# Editing an antibody Fv against a DUF2442 domain-containing protein

The target was a DUF2442 domain-containing protein from the Bacteroidota/Chlorobiota group.

Target sequence: MSKLLNTEITIVKYKIVPSKFGGNRLDLQIKLNGELRVTWTSSEVLIGMIKDIPAEGFPFSTIIKKVNDQHYEFT

Starting Fv, with heavy (HC) and light (LC) chains each numbered sequentially: VH: EVQLQQSGAELVKAGASVKLSCPASGLHFIYGDMHWVKQRPEQGLEWIGRISPRYGDTKFDPKFQGKATITADTSSNTAYLQLSSLTSEDTAVYYCARSIVKYLHYWGQGTTLTVSS VL: DIQMTQSSSSFSVSLGDRVTITCKATEDISNKLAWYQQKPGSAPRLLISGASILKTGVPSRFSGSGSGKDYTLSITSLQTEDVATYYCQQYYSDVYTFGGGTKLEIK

Predicted starting complex, target first:
Amino acid sequence: MSKLLNTEITIVKYKIVPSKFGGNRLDLQIKLNGELRVTWTSSEVLIGMIKDIPAEGFPFSTIIKKVNDQHYEFT
Amino acid sequence: EVQLQQSGAELVKAGASVKLSCPASGLHFIYGDMHWVKQRPEQGLEWIGRISPRYGDTKFDPKFQGKATITADTSSNTAYLQLSSLTSEDTAVYYCARSIVKYLHYWGQGTTLTVSS
Amino acid sequence: DIQMTQSSSSFSVSLGDRVTITCKATEDISNKLAWYQQKPGSAPRLLISGASILKTGVPSRFSGSGSGKDYTLSITSLQTEDVATYYCQQYYSDVYTFGGGTKLEIK
Repeated sequence: MSKLLNTEITIVKYKIVPSKFGGNRLDLQIKLNGELRVTWTSSEVLIGMIKDIPAEGFPFSTIIKKVNDQHYEFT
Repeated sequence: EVQLQQSGAELVKAGASVKLSCPASGLHFIYGDMHWVKQRPEQGLEWIGRISPRYGDTKFDPKFQGKATITADTSSNTAYLQLSSLTSEDTAVYYCARSIVKYLHYWGQGTTLTVSS
Repeated sequence: DIQMTQSSSSFSVSLGDRVTITCKATEDISNKLAWYQQKPGSAPRLLISGASILKTGVPSRFSGSGSGKDYTLSITSLQTEDVATYYCQQYYSDVYTFGGGTKLEIK
């Protein structure tokens, strides 16, 4: 995840998976420089944001930023 | 299911003020922005402004500075548009809309405002 | 302020036509452009973001292209349900602006 900060990526699809230690994991299929990659995060803010995007909102381009050194947001 | 259930039609006299509401359901209200868009009869879309409920900050098109106020209530997941000093130019349909990542993913059904003399 | 211009306010079209709708910004908006479709009596519907990213559920006959200040929406093989008004909208600035709209009408 940290290597993807401040870089424009395309989010193709996602999956929410229960974590073994409680909470949720967000798995992302992304496109970066024309290549499909998979990444993941446990960020509650990113999970909350992406769950609100309708199916008709995908794919989308974004830049993931760390806000106030505390949490990640799609921008 | 996400819904933006805008308040009903309004008939208001010139010179008065009106406050339109947009309760949102089925979403995380603080993880996106609420926008207002004006459409006069047989005219195009005009962006009025938006509020970020998480931070409470607003942004407006300069044409609506002093005309429009946008607020949000996070306890009721409702955005509001207040229009002051109404004239016939304010007669329009007003849409609320929701963004998560900039563009407008969800739209309300619109509220018709008619300003009478 | 970034202004958006759609040079044609309407087109007379026939079913099966290839239709191209243009949108010009007053400054470079770095592909931060969305296209919306609006039918009478309904709210707008998002078709495209990022100038060219077609949204899921939008027919593949729709496409977007362009860069810098100049953008297009294309519809190949026009269908009856495509008769609507189309708006471009820039989201490069914190102050969003829409184009004036382009209405498609059947001949």

All structures here were computed rather than measured, so every effect on binding should be read as a prediction.

1. The first design changed HC Val101 to Ile and HC Lys102 to Ser, both in CDR-H3, and came out behind the starting template in the prediction. Isoleucine kept valine's contacts with target Ile53, Phe60 and Phe74 and also reached Thr75, but the short serine lost lysine's contact with that threonine. Elsewhere, LC Ile53 gained contact with target Ser61, HC His28 left target Gly48, and LC Lys55 lost its hydrogen bond to the target's Gly57 backbone. Neither edit could be blamed individually, and both were dropped.

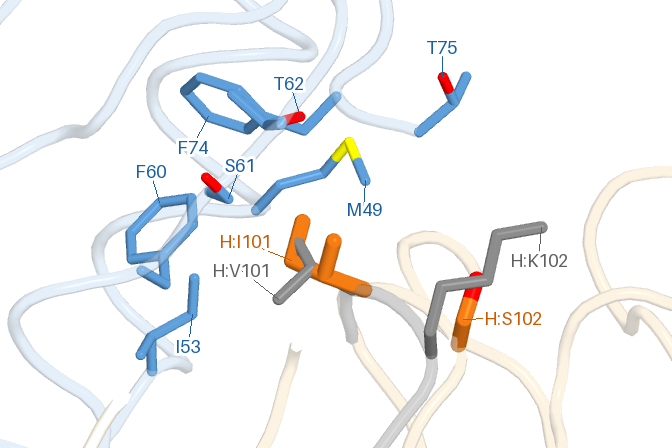
HC Val101 to Ile and HC Lys102 to Ser near target Ile53, Phe60, Phe74 and Thr75, with old side chains gray, new ones orange and target residues blue. Only one of the repeated predictions is pictured each time, with dashes for its possible hydrogen bonds; the text follows the consensus of the predictions, so the two can differ.

2. HC Arg54 to Asn, in CDR-H2, was expected to hurt binding. Arginine had only grazed target Val45, His71 and Glu73, and asparagine made no lasting contact, although LC Ile53 again picked up target Ser61. A long, positive side chain near Glu73 may have been useful even without a firm salt bridge. The template kept arginine.

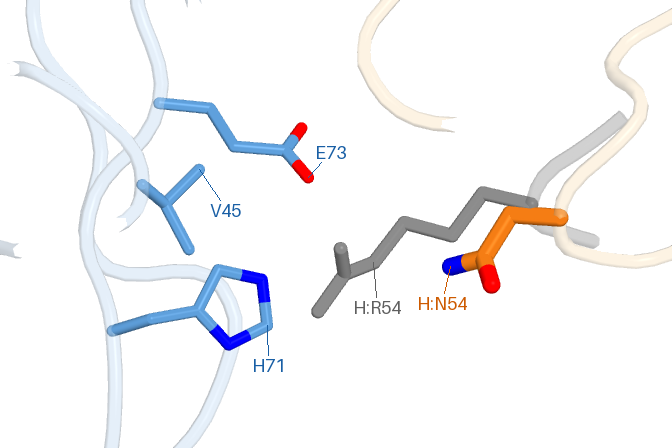
HC Arg54 to Asn, with target Val45, His71 and Glu73.

3. With LC Ile53 to Leu, in CDR-L2, predicted binding was improved. Isoleucine had rested against target Pro59, whereas leucine lay against the strand residues Thr10, Phe60 and Ser61. The two side chains are equal in size, but leucine branches farther from the backbone, which probably let it fit this surface more fully. This design became the template.

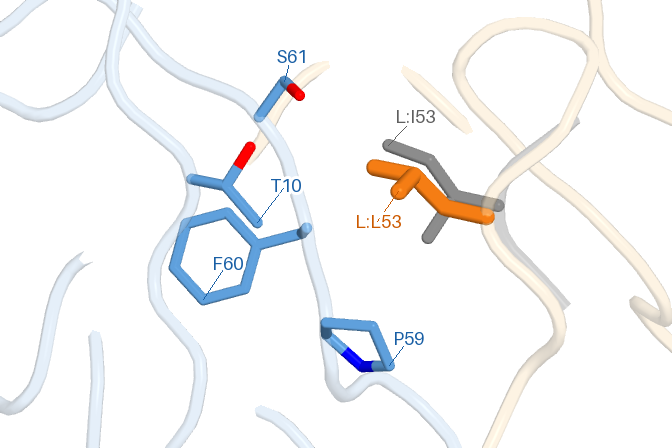
LC Ile53 to Leu, with target Thr10, Pro59, Phe60 and Ser61.

4. The predicted effect of LC Lys55 to Gln, also in CDR-L2, was negative. Lysine had leaned on target Gly57 and donated hydrogen bonds to the backbone of Gly57 and Pro59. Glutamine preserved all of this except the bond to Gly57. That loss may have outweighed a salt bridge that appeared between HC Arg54 and target Glu73. Lysine stayed.

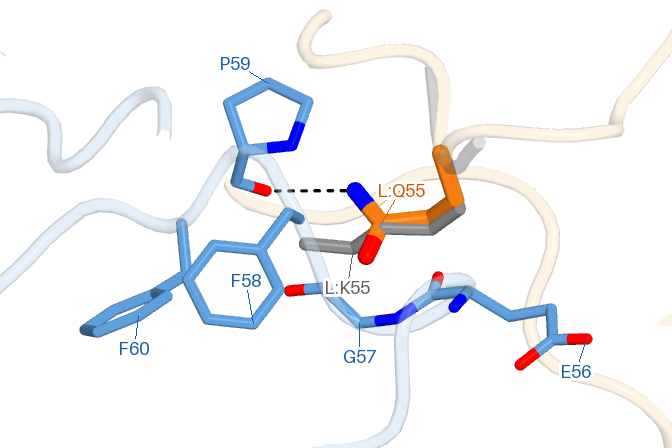
LC Lys55 to Gln, with target Glu56, Gly57, Phe58 and Pro59.

5. Changing LC Leu53 to Gln was expected to reduce affinity. Glutamine formed hydrogen bonds with target Thr10 and Ser61 but gave up leucine's packing, including that against Phe60. LC Lys55 also lost its bond to the target's Gly57 backbone. Exposed hydrogen bonds compete with water, and these apparently did not repay the losses. The template retained leucine.

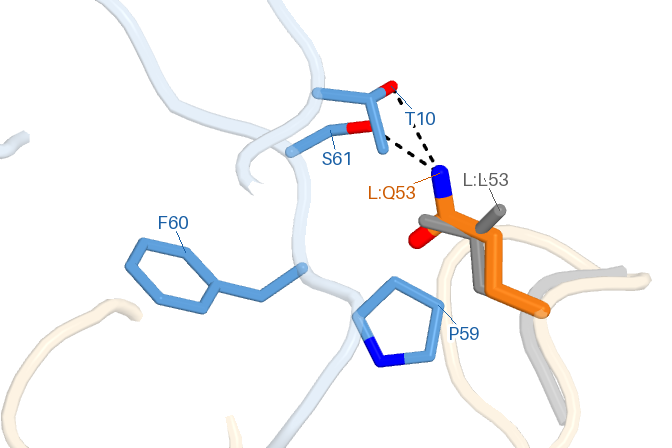
LC Leu53 to Gln, with target Thr10, Phe60 and Ser61.

6. A design combining HC His105 to Leu, in CDR-H3, with LC Tyr96 to Trp, in CDR-L3, came out ahead in the prediction. Histidine had touched target Pro54, while leucine settled against target Ile53, a plausible pairing of aliphatic side chains. Neither aromatic residue at LC 96 engaged the target consistently, though tryptophan could have acted within the antibody. The credit could not be divided, and both edits entered the template.

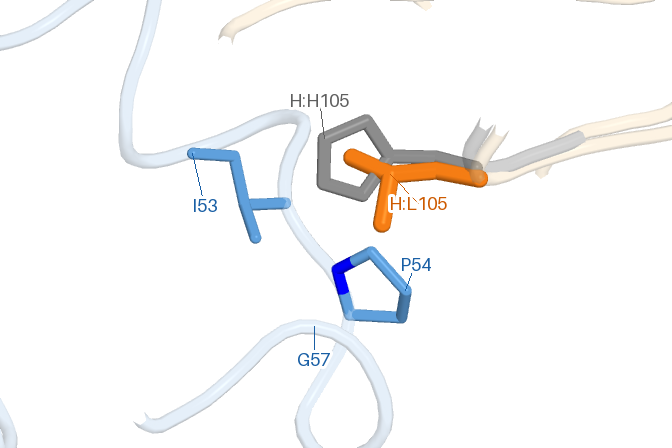
HC His105 to Leu, with target Ile53, Pro54 and Gly57.

7. LC Lys55 to Gln, tried on the new template, left predicted binding essentially unchanged. Here lysine lay against target Gly57 and bonded only to the backbone of Pro59, while glutamine bonded to the backbone of Glu56, Gly57 and Pro59. HC Leu105 gained contact with target Pro54, but LC Leu53 lost target Ser61. These shifts may have canceled, and the contrast with design 4 suggested that the edit's cost depended on its surroundings. Lysine was kept.

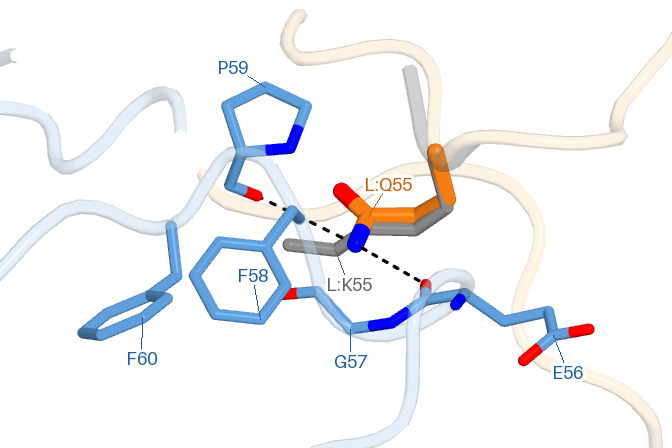
LC Lys55 to Gln on the later template, with target Glu56, Gly57 and Pro59.

8. Predicted binding was reduced when HC Arg54 to Tyr was paired with LC Thr56 to Ile, in CDR-L2. Tyrosine exchanged arginine's salt bridge with target Glu73 for contact with His71. Isoleucine kept the main-chain hydrogen bond to target Phe58 and nestled against that residue. Lacking a hydroxyl, however, it lost threonine's side-chain bond to the Phe58 backbone, and the contact with target Ala55 also went. Either polar loss could have mattered, and neither edit was carried forward.

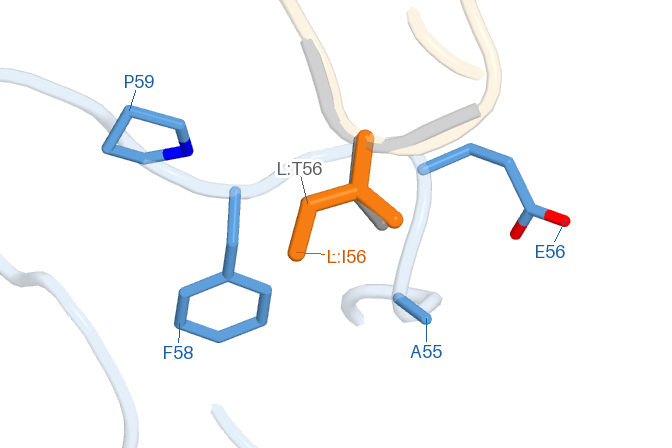
LC Thr56 to Ile, with target Ala55, Glu56, Phe58 and Pro59.

9. HC Asp57 to Glu, in CDR-H2, had a neutral predicted effect. Neither acid held a contact with the target, so lengthening the side chain while keeping its charge presumably changed little. The template stayed as it was.

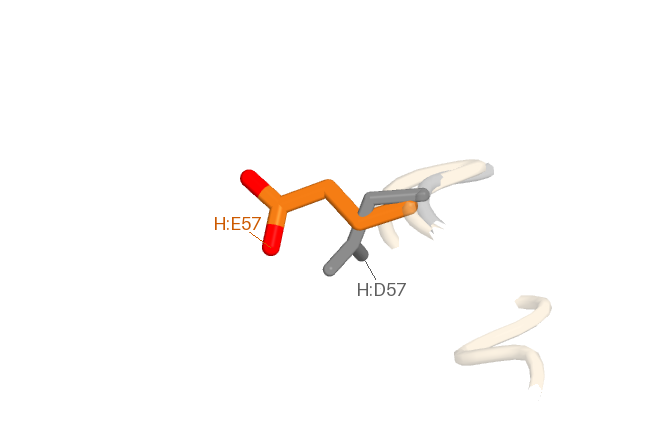
HC Asp57 to Glu, with no target residue near enough to show.

10. The neighboring edit, HC Gly56 to Asp, came out about level in the prediction. This position made no sustained contact with the target before or after. The loop seemed to tolerate the added side chain and charge without profiting from them, and glycine remained.

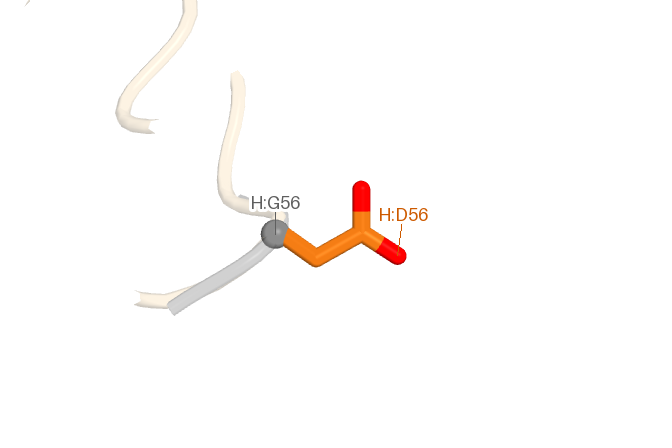
HC Gly56 to Asp, with no target residue within drawing range.

11. HC Tyr103 to Val, in CDR-H3, was expected to enhance affinity. Tyrosine had lain against target Phe60 and hydrogen-bonded to the backbone of Ser61, whereas valine had no persistent contact. The only gain was between HC Val101 and target Thr75, so the contacts did not readily explain the result. A smaller residue may have let the loop sit more comfortably. The edit joined the template.

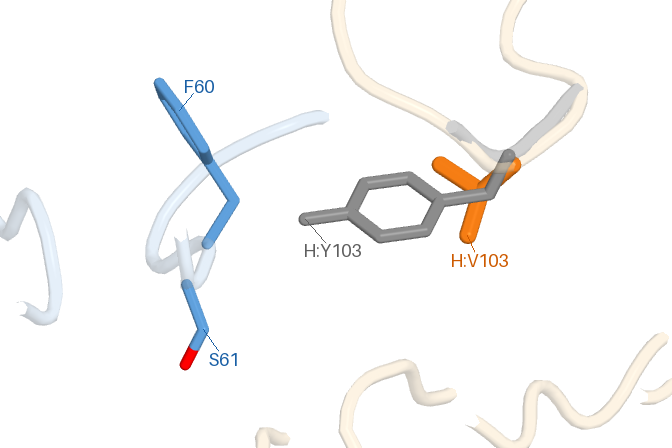
HC Tyr103 to Val, with target Phe60 and Ser61.

12. Together, HC Leu27 to Lys, in CDR-H1, and LC Leu54 to Met, in CDR-L2, had a negative predicted effect. Before and after, HC 27 merely brushed target Asp52, and LC 54 did the same at target Phe58 and Pro59. HC Arg98 even gained a salt bridge with target Asp52. The contacts offered no clear reason for the decline, and both leucines stayed.

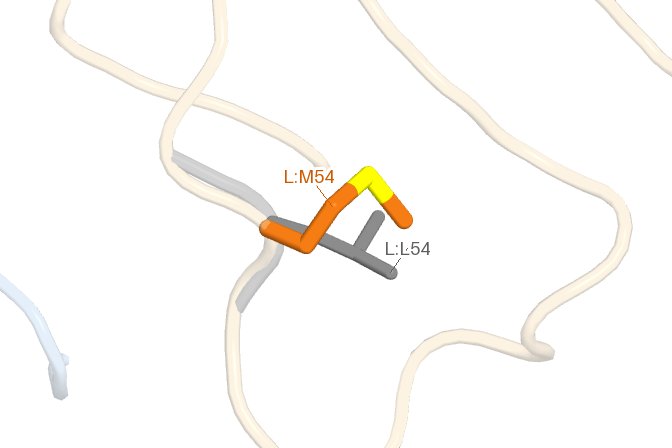
LC Leu54 to Met, with no target residue close enough to appear.

13. LC Leu53 to Glu was expected neither to help nor to hurt. Glutamate gave up leucine's contact with target Thr10 but stayed against Phe60 and hydrogen-bonded to both the side chain and backbone of Ser61. A polar residue was thus tolerated here. Leucine and glutamate shared the Phe60 contact that isoleucine and glutamine lacked, suggesting that it mattered, although the templates differed. Leucine was retained.

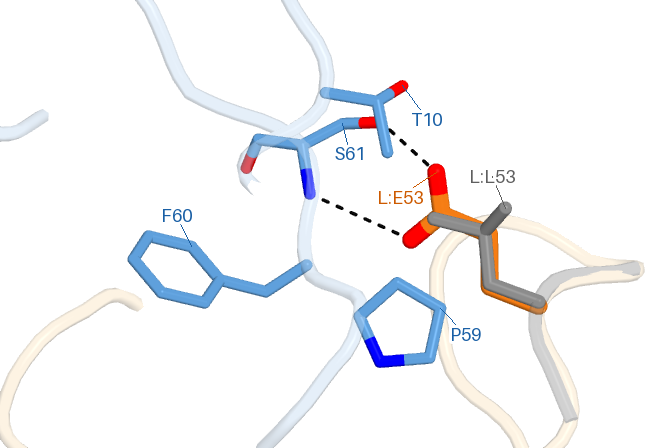
LC Leu53 to Glu, with target Thr10, Phe60 and Ser61.

14. With HC Leu27 to Ile, predicted binding was about the same. Isoleucine pressed more closely against target Asp52 than leucine had, but a hydrocarbon side chain probably had little to gain beside a carboxylate. The edit was not adopted.

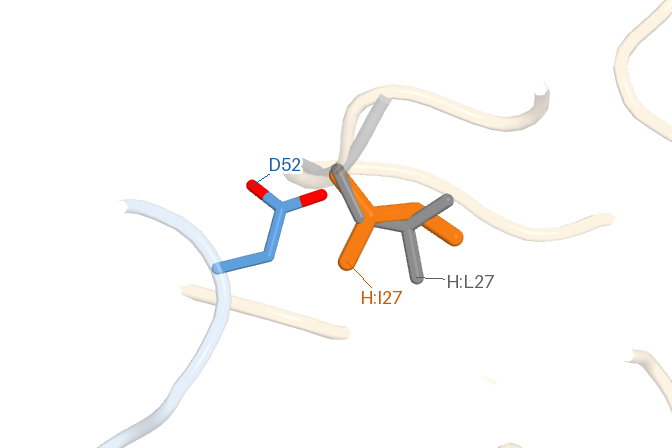
HC Leu27 to Ile, with target Asp52.

15. HC Leu27 to Lys, made alone, came out behind in the prediction. Lysine lost leucine's faint contact with target Asp52 and formed no salt bridge. HC Val2 gained contact with that aspartate, HC Arg98 formed a salt bridge to it, and HC His28 reached target Gly48, while HC Val101 lost target Thr75. Since isoleucine was tolerated, a hydrophobic residue here may have supported the shape of CDR-H1. This edit could also have accounted for the decline in design 12. The template kept leucine.

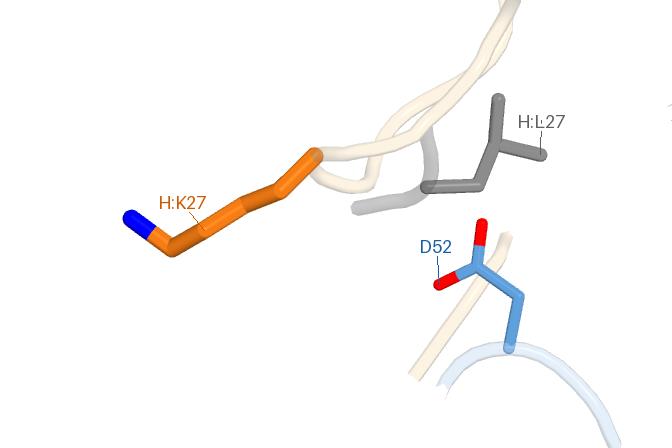
HC Leu27 to Lys, with target Asp52.

The best design overall was design 11, carrying LC Ile53 to Leu, LC Tyr96 to Trp, HC Tyr103 to Val and HC His105 to Leu. Its predicted binding was far better than that of the starting Fv, and its interface was modeled with confidence.

Final Fv: VH: EVQLQQSGAELVKAGASVKLSCPASGLHFIYGDMHWVKQRPEQGLEWIGRISPRYGDTKFDPKFQGKATITADTSSNTAYLQLSSLTSEDTAVYYCARSIVKVLLYWGQGTTLTVSS VL: DIQMTQSSSSFSVSLGDRVTITCKATEDISNKLAWYQQKPGSAPRLLISGASLLKTGVPSRFSGSGSGKDYTLSITSLQTEDVATYYCQQYYSDVWTFGGGTKLEIK

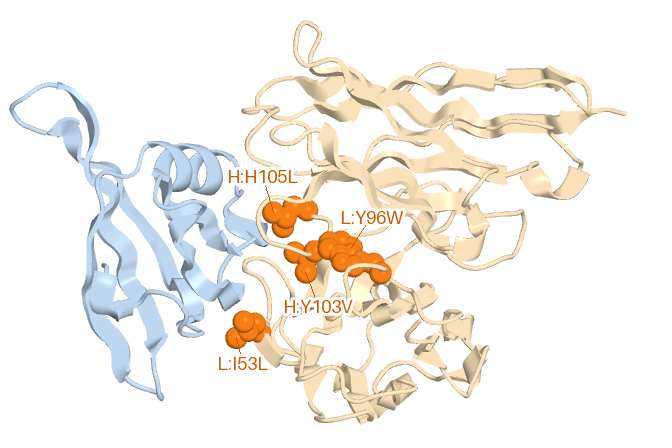
The final complex, with the target pale blue, the binder pale orange and side chains that differ from the start as orange spheres.

The predictions favored a binder that covered the target's hydrophobic surface with aliphatic CDR-H3 residues: HC Ile100 on Met49, Asp52 and Ile53, HC Val101 on Phe60, Phe74 and Thr75, and HC Leu105 on Ile53. HC Tyr31 added an aromatic ring over target Val45, Gly48 and Met49. LC 53 was best served by a side chain reaching target Phe60, either leucine or glutamate.

Around this core, the favored model placed polar partners. HC His28 and HC Tyr106 hydrogen-bonded to target Asp52, and HC Tyr55 to target His71 and Glu73. HC Arg54 and LC Lys32 supplied positive charges for target Glu73 and Glu8, respectively, while LC Lys55 and LC Thr56 bonded to the target backbone at Pro59 and Phe58. Several of these positions were never edited, so their roles rested on the models alone.

The predictions preferred valine to the bulkier tyrosine at HC 103, and leucine or isoleucine to lysine at HC 27. They argued against removing the arginine at HC 54 or placing glutamine at LC 53, and showed no benefit from glutamine at LC 55 or from the acidic edits at HC 56 and HC 57.